# Worked rounds on a two-helix binder for a META domain-containing protein

The target is a META domain-containing protein from Prolixibacteraceae, possibly shown here as one domain of a longer chain. The binder is an 80-residue minibinder.

Target sequence: MKKSVFNLFVFMFLFALTACDNDDCSCDDEIYGKWEAKEFMSIESVLYVKNNDYNPVIEFKNDGSYHLGLDVNTCFGDFDLEENQVLSISDAGCTEACCDSDFSQKFTSMLPQVSGYEIETSTLILEVEGWGWIELARVSE

Starting binder sequence: DRKELKKQIKEAKKEQRELLKELHELLKEEVRYEKEYKKNPSIELYIAIEILKQEKEEIREIYFVIKEELEELRAELKKA

Predicted starting complex, target first:
Amino acid sequence: MKKSVFNLFVFMFLFALTACDNDDCSCDDEIYGKWEAKEFMSIESVLYVKNNDYNPVIEFKNDGSYHLGLDVNTCFGDFDLEENQVLSISDAGCTEACCDSDFSQKFTSMLPQVSGYEIETSTLILEVEGWGWIELARVSE
Amino acid sequence: DRKELKKQIKEAKKEQRELLKELHELLKEEVRYEKEYKKNPSIELYIAIEILKQEKEEIREIYFVIKEELEELRAELKKA
Repeated sequence: MKKSVFNLFVFMFLFALTACDNDDCSCDDEIYGKWEAKEFMSIESVLYVKNNDYNPVIEFKNDGSYHLGLDVNTCFGDFDLEENQVLSISDAGCTEACCDSDFSQKFTSMLPQVSGYEIETSTLILEVEGWGWIELARVSE
Repeated sequence: DRKELKKQIKEAKKEQRELLKELHELLKEEVRYEKEYKKNPSIELYIAIEILKQEKEEIREIYFVIKEELEELRAELKKA
């Protein structure tokens, strides 16, 4: 008599490997919206201080533009999505009020160096080759 | 061959990711201890902070060794 419980577990694990394919899938749609920058996972290993625990918010829009909400400044720029989760982000144009936190200024300065991204549920990872990554959380409504 | 080189590159990048995760945890510990030290200075806290800084530097050294290895592997892959 076969062990049907073992076979059921194997089949369930196979179905858990659903991945977004190379077509025009929801992967590109998943990056759109608002994300708050939580942490830098970088080789610098230096604390960039936040003001009052404020996390800068980036919004990726489906028209190819992005908006940044920093501590006191608002910024705008463009981004481009390419195949294989390649991402390029332009330098931001920002208002010039004093003063955004060290964390927010670092986040803004790193954006043009982003080379790729990954999304896992409600977490966005912005990869920067040779430096590390930025970890962001989706802003819930 | 190209398959083996790609495997070695993937493994080296995975090692670097794990090093950066460890480095980040040590940074968080260091920041916590530095805040406590400012509030209640002690020789024990001073020593603990210095140990954490040394551990971070050891991880950074390994990361850069792997970075050099990655540059060599990518050059070999380009020739293959």

Every structure and outcome here is computed, not measured: effects on binding are judged from modelled complexes and how favorable their interfaces look.

The site combines target strands (Glu39 to Ser42, Glu118, Glu120, Ile125, Glu127, Trp131 to Trp133, Glu135) with loops (Ile43 to Leu47, Glu129, Gly130). It is oily in the middle, around Ile43, Leu47 and Trp133, and rich in acidic glutamates around that. Two binder helices cover it. All replacements are in the binder, and each round starts from the best design so far.

## Round 1: p.Asp1Ser, p.Lys14Gln and p.Arg60Val

Problem: Asp1 and Lys14 have no steady target contact. Arg60, on helix 2, hydrogen-bonds to the target's Ile43 backbone and packs against that residue. Would the three replacements together be a predicted gain or loss for binding to the target?

Solution: A loss, and a large one; the starting design stays the best so far. The model gives no trustworthy pose, so no new contacts can be read. Valine cannot make arginine's side-chain hydrogen bond, a possible reason, but this trio does not isolate position 60.

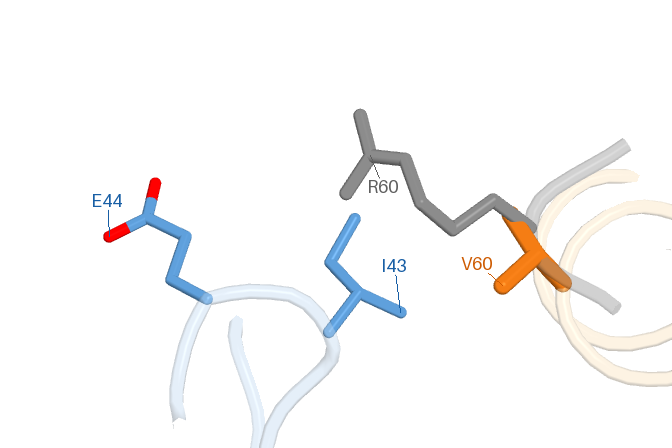
Close-up of p.Arg60Val, with the old side chain in gray, the new one in orange and the target's Ile43 and Glu44 in blue. Here and below, any dashes link polar atoms that lie close in one sampled model; the text goes by what most predictions agree on, which may be fewer bonds.

## Round 2: p.Arg60Ser

Problem: The same Arg60, with its hydrogen bond to the backbone of the target's Ile43, is now replaced alone. Tell me what p.Arg60Ser is predicted to do to affinity for the target.

Solution: It lowers it greatly, and arginine stays. Again the predicted pose is too uncertain to show what Ser60 touches. Serine is polar but much shorter and uncharged, so it probably cannot replace arginine's reach. This time the predicted loss belongs to position 60 alone.

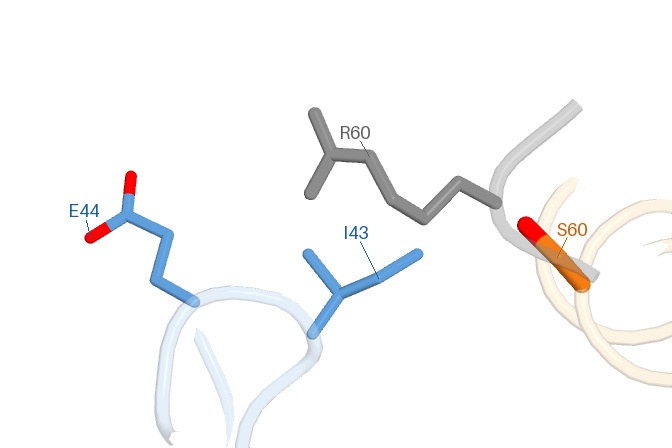
Close-up of p.Arg60Ser beside the target's Ile43 and Glu44.

## Round 3: p.Arg74Ile

Problem: Arg74, far along helix 2, forms a salt bridge with the target's Glu129. If you can, please tell me: with the p.Arg74Ile variant, is the binder predicted to become less sticky toward the target?

Solution: Yes, less sticky, by a plain margin, so the replacement is dropped. Ile74 has no steady target contact. Elsewhere, Leu20 gains packing on Gly132 and Lys28 on Leu47, while His24 loses its packing on Glu39. The likely reason is charge: isoleucine has none to offer a glutamate.

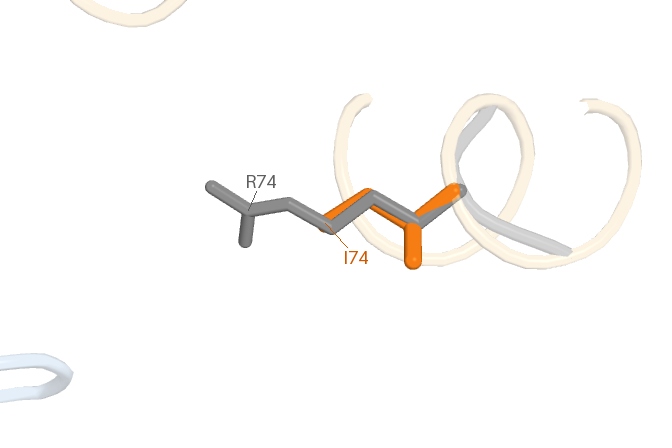
Close-up of p.Arg74Ile, with the old binder laid onto the new pose and no target residue close enough to be drawn.

## Round 4: p.Lys56Tyr, p.Tyr63Asn and p.Phe64Leu

Problem: Three helix 2 residues change together. Lys56 hydrogen-bonds to the target's Ser45, while Tyr63 and Phe64 both pack on its Ile43. If these replacements were the only difference from the best design so far, would predicted binding remain the same?

Solution: No, it would decrease sharply, and none of the three is kept. The modelled pose is not reliable enough to supply new contacts. The set removes a positive charge and two aromatic rings, which may well weaken the hold around Ile43, but the blame cannot be divided.

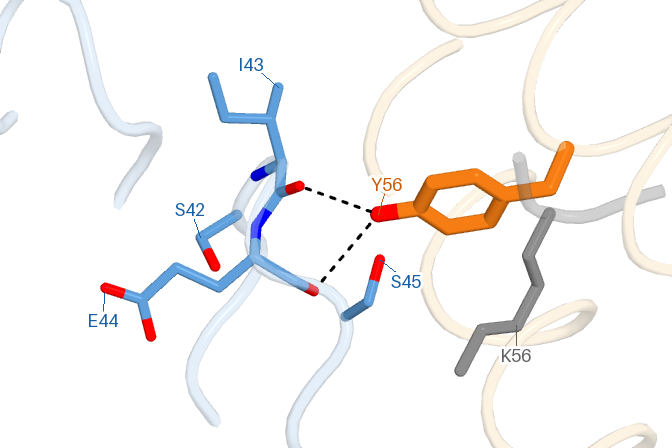
Close-up of p.Lys56Tyr near the target's Ser42, Ile43, Glu44 and Ser45.

## Round 5: p.Leu23Val

Problem: Leu23, on helix 1, packs on the target's Ile43 and Ser45. Is it true that p.Leu23Val would leave predicted binding to the target unaffected?

Solution: Yes, essentially unaffected; with no improvement, leucine remains. Val23 makes only faint contact with the target's Ser42 and Glu44. Valine is smaller, so thinner packing is unsurprising, and the lack of a penalty suggests that leucine's oily contact contributes little here.

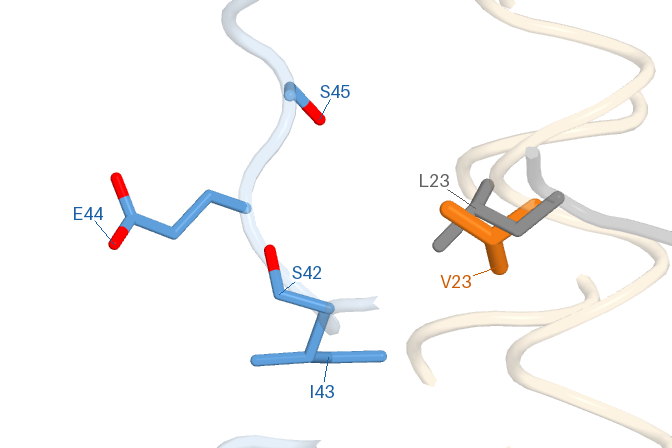
Close-up of p.Leu23Val near the target's Ser42, Ile43, Glu44 and Ser45.

## Round 6: p.Arg17Leu

Problem: Arg17, on helix 1, forms salt bridges with the target's Glu118 and Glu127 and packs on Trp133. I'd be very thankful if you could tell me whether the p.Arg17Leu variant is predicted to lose or gain affinity relative to the best design so far.

Solution: It loses affinity, by a large margin, and arginine is retained. Leu17 packs on Ile125 and Trp133, but both salt bridges are gone. New ones, Lys6 to Glu83 and Lys28 to Glu39, do not rescue the prediction. Leucine supplies grease without charge, probably a poor trade beside two glutamates.

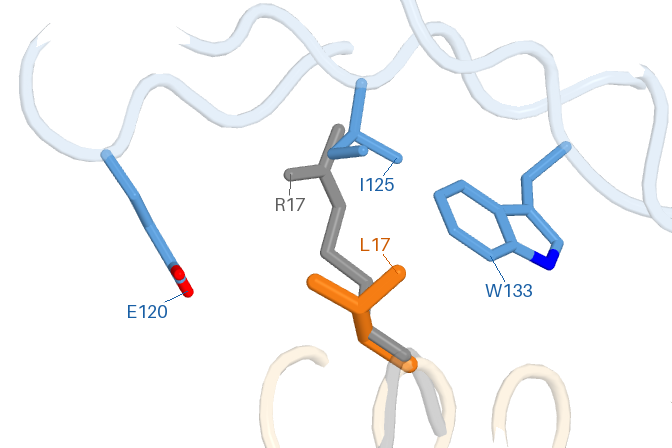
Close-up of p.Arg17Leu, with the old binder laid onto the new pose, near the target's Glu120, Ile125 and Trp133.

## Round 7: p.Leu23Lys

Problem: Leu23 returns, still packing on the target's Ile43 and Ser45. Would p.Leu23Lys be a predicted gain or loss for binding to the target?

Solution: A gain, and a plain one; this variant becomes the best design so far. Lys23 hydrogen-bonds to Ser45 and to the backbone of Ser42, Ile43 and Glu44. Lys28 also gains a salt bridge with Glu39 and packing on Leu47, though Glu25 now sits near Glu39 with like charge, and Lys21 loses its packing on Trp133. A long polar side chain probably suits this loop better than an oily one.

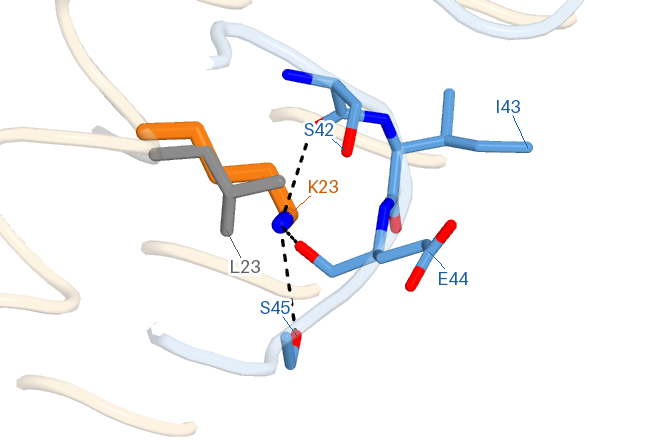
Close-up of p.Leu23Lys near the target's Ser42, Ile43, Glu44 and Ser45.

## Round 8: p.Leu20Asp, p.His24Ile and p.Leu27Tyr

Problem: These three sit along helix 1. Leu20 packs on the target's Met41, Ser42, Ile43 and Trp133; His24 hydrogen-bonds to the backbone of Phe40; Leu27 packs on Ser45, Val46 and Leu47. Tell me what the three replacements are predicted to do to affinity for the target.

Solution: They lower it greatly, and the design with Lys23 stands. No dependable pose emerges, so the new contacts are unknown. Placing a charged aspartate where leucine meets oily residues is a plausible fault, but all three changes share the result.

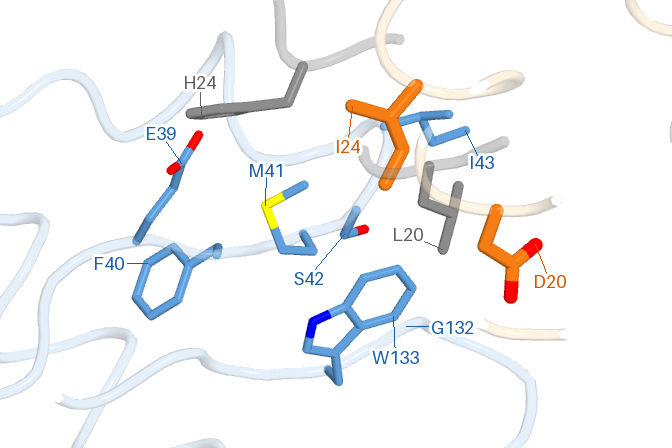
Close-up of p.Leu20Asp and p.His24Ile near the target's Glu39, Phe40, Met41, Ser42, Ile43, Gly132 and Trp133.

## Round 9: p.Arg17Val

Problem: In the current design, Arg17 forms a salt bridge with the target's Glu118 and packs on Ile125 and Trp133. If you can, please tell me: with the p.Arg17Val variant, is the binder predicted to become less sticky toward the target?

Solution: Yes, much less sticky, so arginine stays. Val17 still packs on Ile125 and Trp133, but the salt bridge disappears, and Leu20 loses its packing on Ile43. As with leucine at this position, oily contact survives without the charge, and that seems not to be enough.

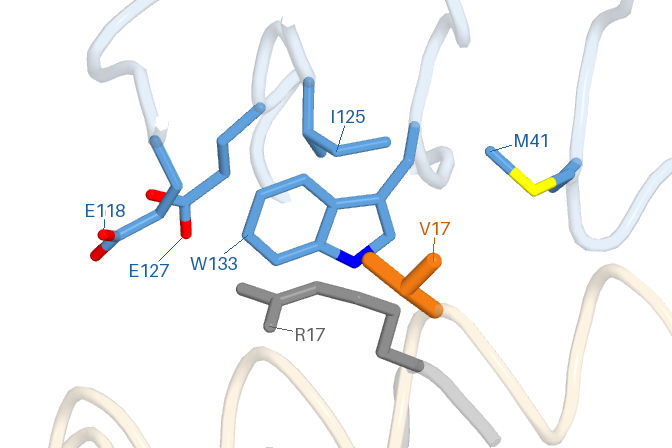
Close-up of p.Arg17Val near the target's Met41, Glu118, Ile125, Glu127 and Trp133.

## Round 10: p.Tyr63Leu

Problem: Tyr63, on helix 2, packs on the target's Ile43. If p.Tyr63Leu were the only difference from the best design so far, would predicted binding remain the same?

Solution: No, it would decrease sharply, and tyrosine is kept. The model settles on no credible pose, leaving Leu63's contacts unknown. Leucine is oily too, so the inference is that tyrosine's larger aromatic ring, its hydroxyl, or both matter here.

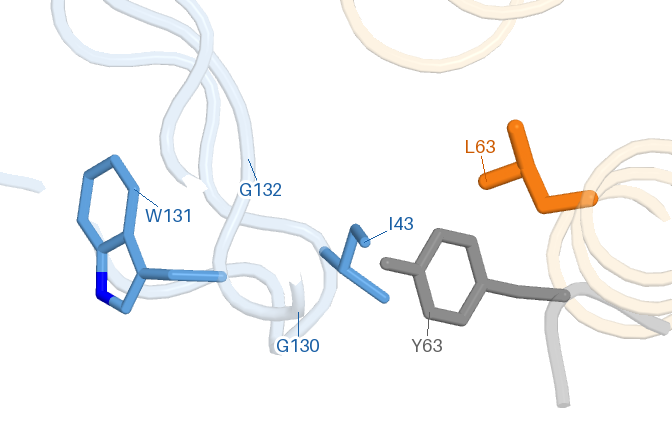
Close-up of p.Tyr63Leu near the target's Ile43, Gly130, Trp131 and Gly132.

## Round 11: p.Tyr63Arg, p.Phe64Ile and p.Arg74Gly

Problem: Tyr63 and Phe64 pack on the target's Ile43, and Arg74 holds its salt bridge with Glu129. Is it true that replacing all three would leave predicted binding to the target unaffected?

Solution: No, binding would drop heavily, and the trio is set aside. The predicted placement is too doubtful to read contacts from. Two aromatic rings and one charge opposite Glu129 are lost, which fits the decline, but the round cannot say which loss weighs most.

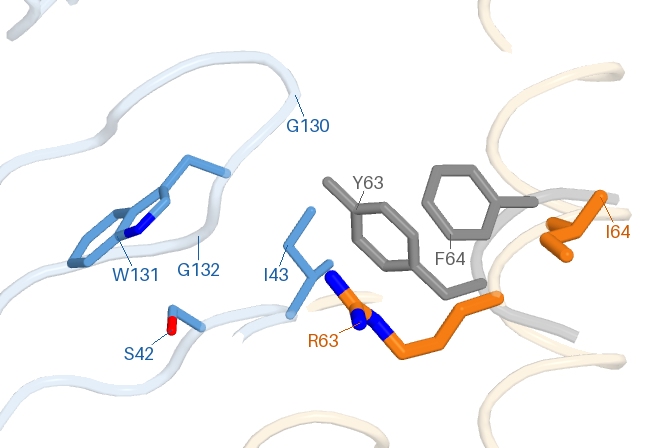
Close-up of p.Tyr63Arg and p.Phe64Ile, with the variant laid onto the earlier design's pose, near the target's Ser42, Ile43, Gly130, Trp131 and Gly132.

## Round 12: p.Leu20Asp, p.Tyr63Phe and p.Lys67Asn

Problem: Leu20 packs on the target's Met41, Ser42, Ile43 and Trp133, Tyr63 packs on Ile43, and Lys67 only grazes Gly130. I'd be very thankful if you could tell me whether this triple variant is predicted to lose or gain affinity relative to the best design so far.

Solution: It loses affinity, by a large margin, and is not carried forward. Asp20 keeps contact with only Ile43 and Trp133, Phe63 packs on both of those residues, and Asn67 has no steady contact. Lys23 also loses hydrogen bonds to the backbone of Ser42 and Glu44. Aspartate's charge on an oily patch is a likely contributor, though not an isolated one.

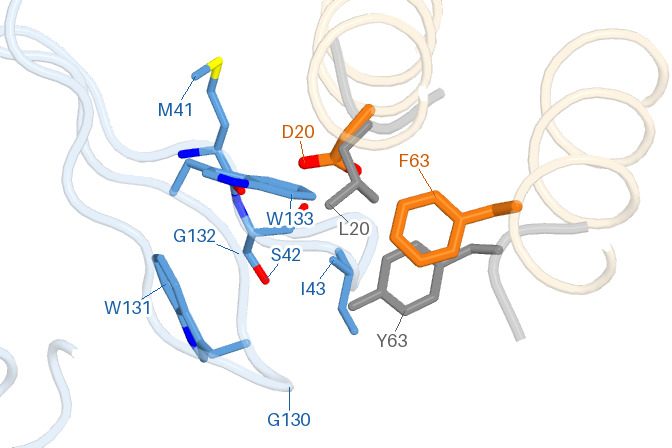
Close-up of p.Leu20Asp and p.Tyr63Phe near the target's Met41, Ser42, Ile43, Gly130, Trp131, Gly132 and Trp133.

## Round 13: p.Leu26Lys, p.Leu73Val and p.Arg74Lys

Problem: Leu26 and Leu73 have no steady target contact, while Arg74 forms the salt bridge with the target's Glu129. Would these replacements together be a predicted gain or loss for binding to the target?

Solution: A gain, and a plain one; all three are carried forward in the new best design so far. Lys74 keeps the salt bridge, as its positive charge allows, while Lys26 and Val73 still lack steady contacts. Lys13 gains packing on Glu127, but Lys23 loses its hydrogen bond to the Ile43 backbone and Lys28 its packing on Leu47. These contacts do not clearly explain the improvement.

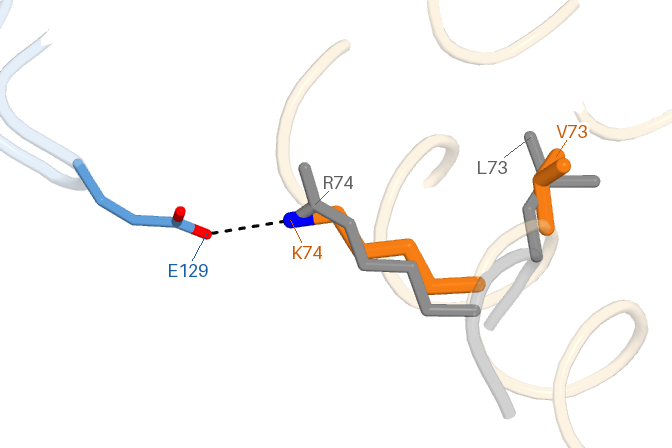
Close-up of p.Arg74Lys and p.Leu73Val near the target's Glu129.

## Round 14: p.Gln16Arg, p.Leu20Ile and p.Leu27Asp

Problem: On helix 1, Gln16 packs on the target's Trp133, Leu20 on Met41, Ser42, Ile43 and Trp133, and Leu27 on Ser45, Val46 and Leu47. Tell me what these replacements are predicted to do to affinity for the target.

Solution: They lower it greatly, so the previous design stands. Arg16 only skims Glu129 and Gly130, Ile20 keeps all of leucine's contacts, and Asp27 has no steady contact. Lys13 also loses its hold on Glu127. Aspartate is a poor match for the oily Val46 and Leu47, probably part of the problem, but the changes came together.

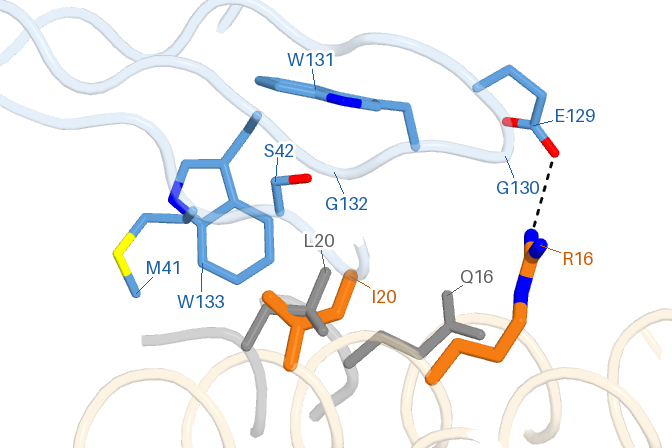
Close-up of p.Leu20Ile and p.Gln16Arg near the target's Met41, Ser42, Glu129, Gly130, Trp131, Gly132 and Trp133.

## Round 15: p.Lys21Arg

Problem: Lys21, on helix 1, packs on the target's Met41. If you can, please tell me: with the p.Lys21Arg variant, is the binder predicted to become less sticky toward the target?

Solution: No, about equally sticky; lysine stays because nothing improves. Arg21 keeps the packing on Met41 and adds a salt bridge with Glu135, and Lys28 regains packing on Leu47. The contacts alone would suggest a benefit, so they do not explain the flat result.

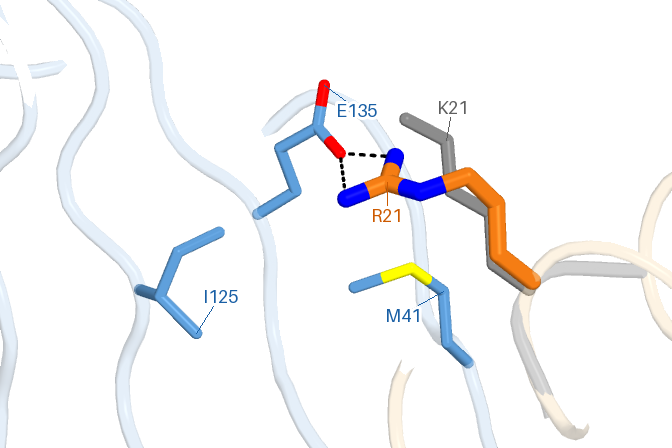
Close-up of p.Lys21Arg, with the old binder laid onto the new pose, near the target's Met41, Ile125 and Glu135.

## Round 16: p.Lys13Arg, p.Arg17Met and p.Lys74His

Problem: Lys13 forms a salt bridge with the target's Glu127 and packs on it. Arg17 bridges to Glu118 and Glu120 and packs on Met41, Ile125 and Trp133. Lys74 bridges to Glu129. If these replacements were the only difference from the best design so far, would predicted binding remain the same?

Solution: No, it would decrease plainly, and the three are rejected. Arg13 keeps the Glu127 bridge and packs on Trp133. Met17 packs on Met41 and Trp133 but has no salt bridge, and His74 has no steady contact. Lost charge pairing at 17 and 74 is the likely reason, with the shares unresolved.

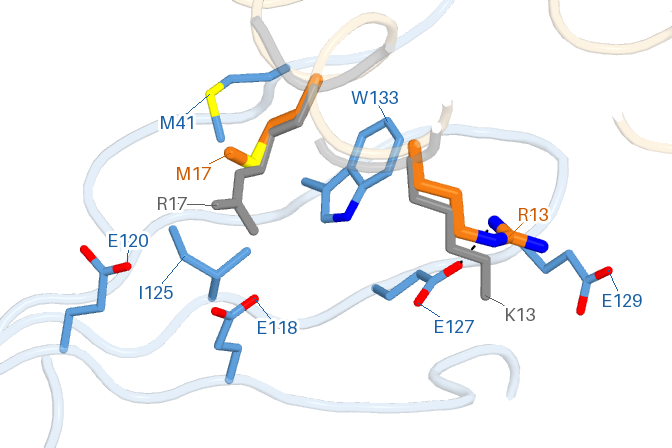
Close-up of p.Arg17Met and p.Lys13Arg near the target's Met41, Glu118, Glu120, Ile125, Glu127, Glu129 and Trp133.

## Round 17: p.Gln16His

Problem: Gln16, on helix 1, packs on the target's Trp133. Is it true that p.Gln16His would leave predicted binding to the target unaffected?

Solution: No, binding would drop, by a plain margin, and glutamine stays. His16 has no steady target contact. Arg17 trades its bridge to Glu120 for one to Glu127, and Lys13 loses its packing on Glu127. The lost contact with Trp133 probably matters, though these neighboring shifts may contribute.

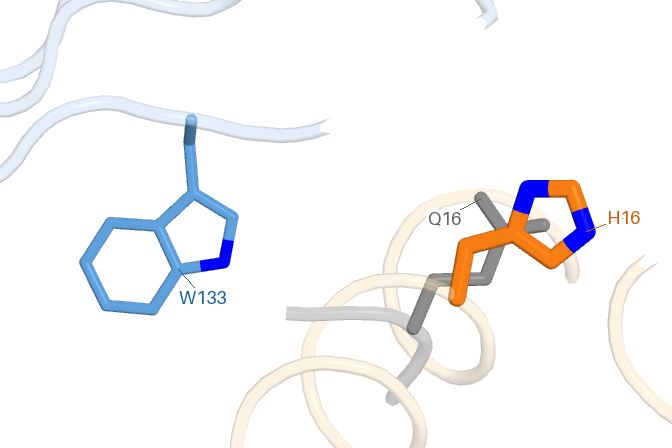
Close-up of p.Gln16His near the target's Trp133.

## The final design and what this target wants

The overall best is the design from Round 13, carrying p.Leu23Lys, p.Leu26Lys, p.Leu73Val and p.Arg74Lys. It is predicted to bind far better than the start, with a confidently modelled interface.

Final binder sequence: DRKELKKQIKEAKKEQRELLKEKHEKLKEEVRYEKEYKKNPSIELYIAIEILKQEKEEIREIYFVIKEELEEVKAELKKA

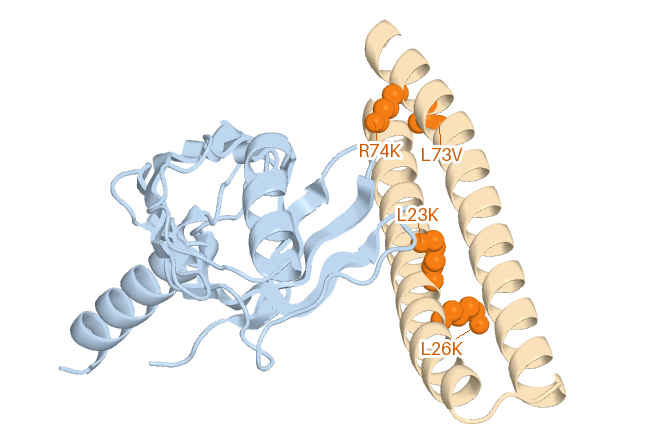
The whole final complex, with the target in pale blue, the binder in pale orange and the side chains that differ from the start as orange spheres.

The predictions favor positive charge facing the target's glutamates. Position 17 wants arginine: leucine and valine each fail alone despite keeping oily contacts, and methionine fails in company. Position 74 wants arginine or lysine opposite Glu129; isoleucine costs affinity alone, while glycine and histidine appear only in losing sets. Position 60 favors arginine, since serine alone is a large loss, although the final model shows no notable contact there and the reason remains open.

Position 23 favors lysine, whose polar reach suits the Ser42 to Ser45 stretch; valine merely matches leucine. Position 16 favors glutamine over histidine, and position 21 accepts lysine or arginine equally.

The oily contacts need matching side chains. Keep leucine at 20 and 27, where aspartate appears only in losing sets, and tyrosine at 63, where even leucine alone is a large predicted loss. Phenylalanine at 64 is a sensible default, though its replacements were never tested alone.

Above all, avoid trading a paired positive charge for grease, or placing a negative charge on the oily center.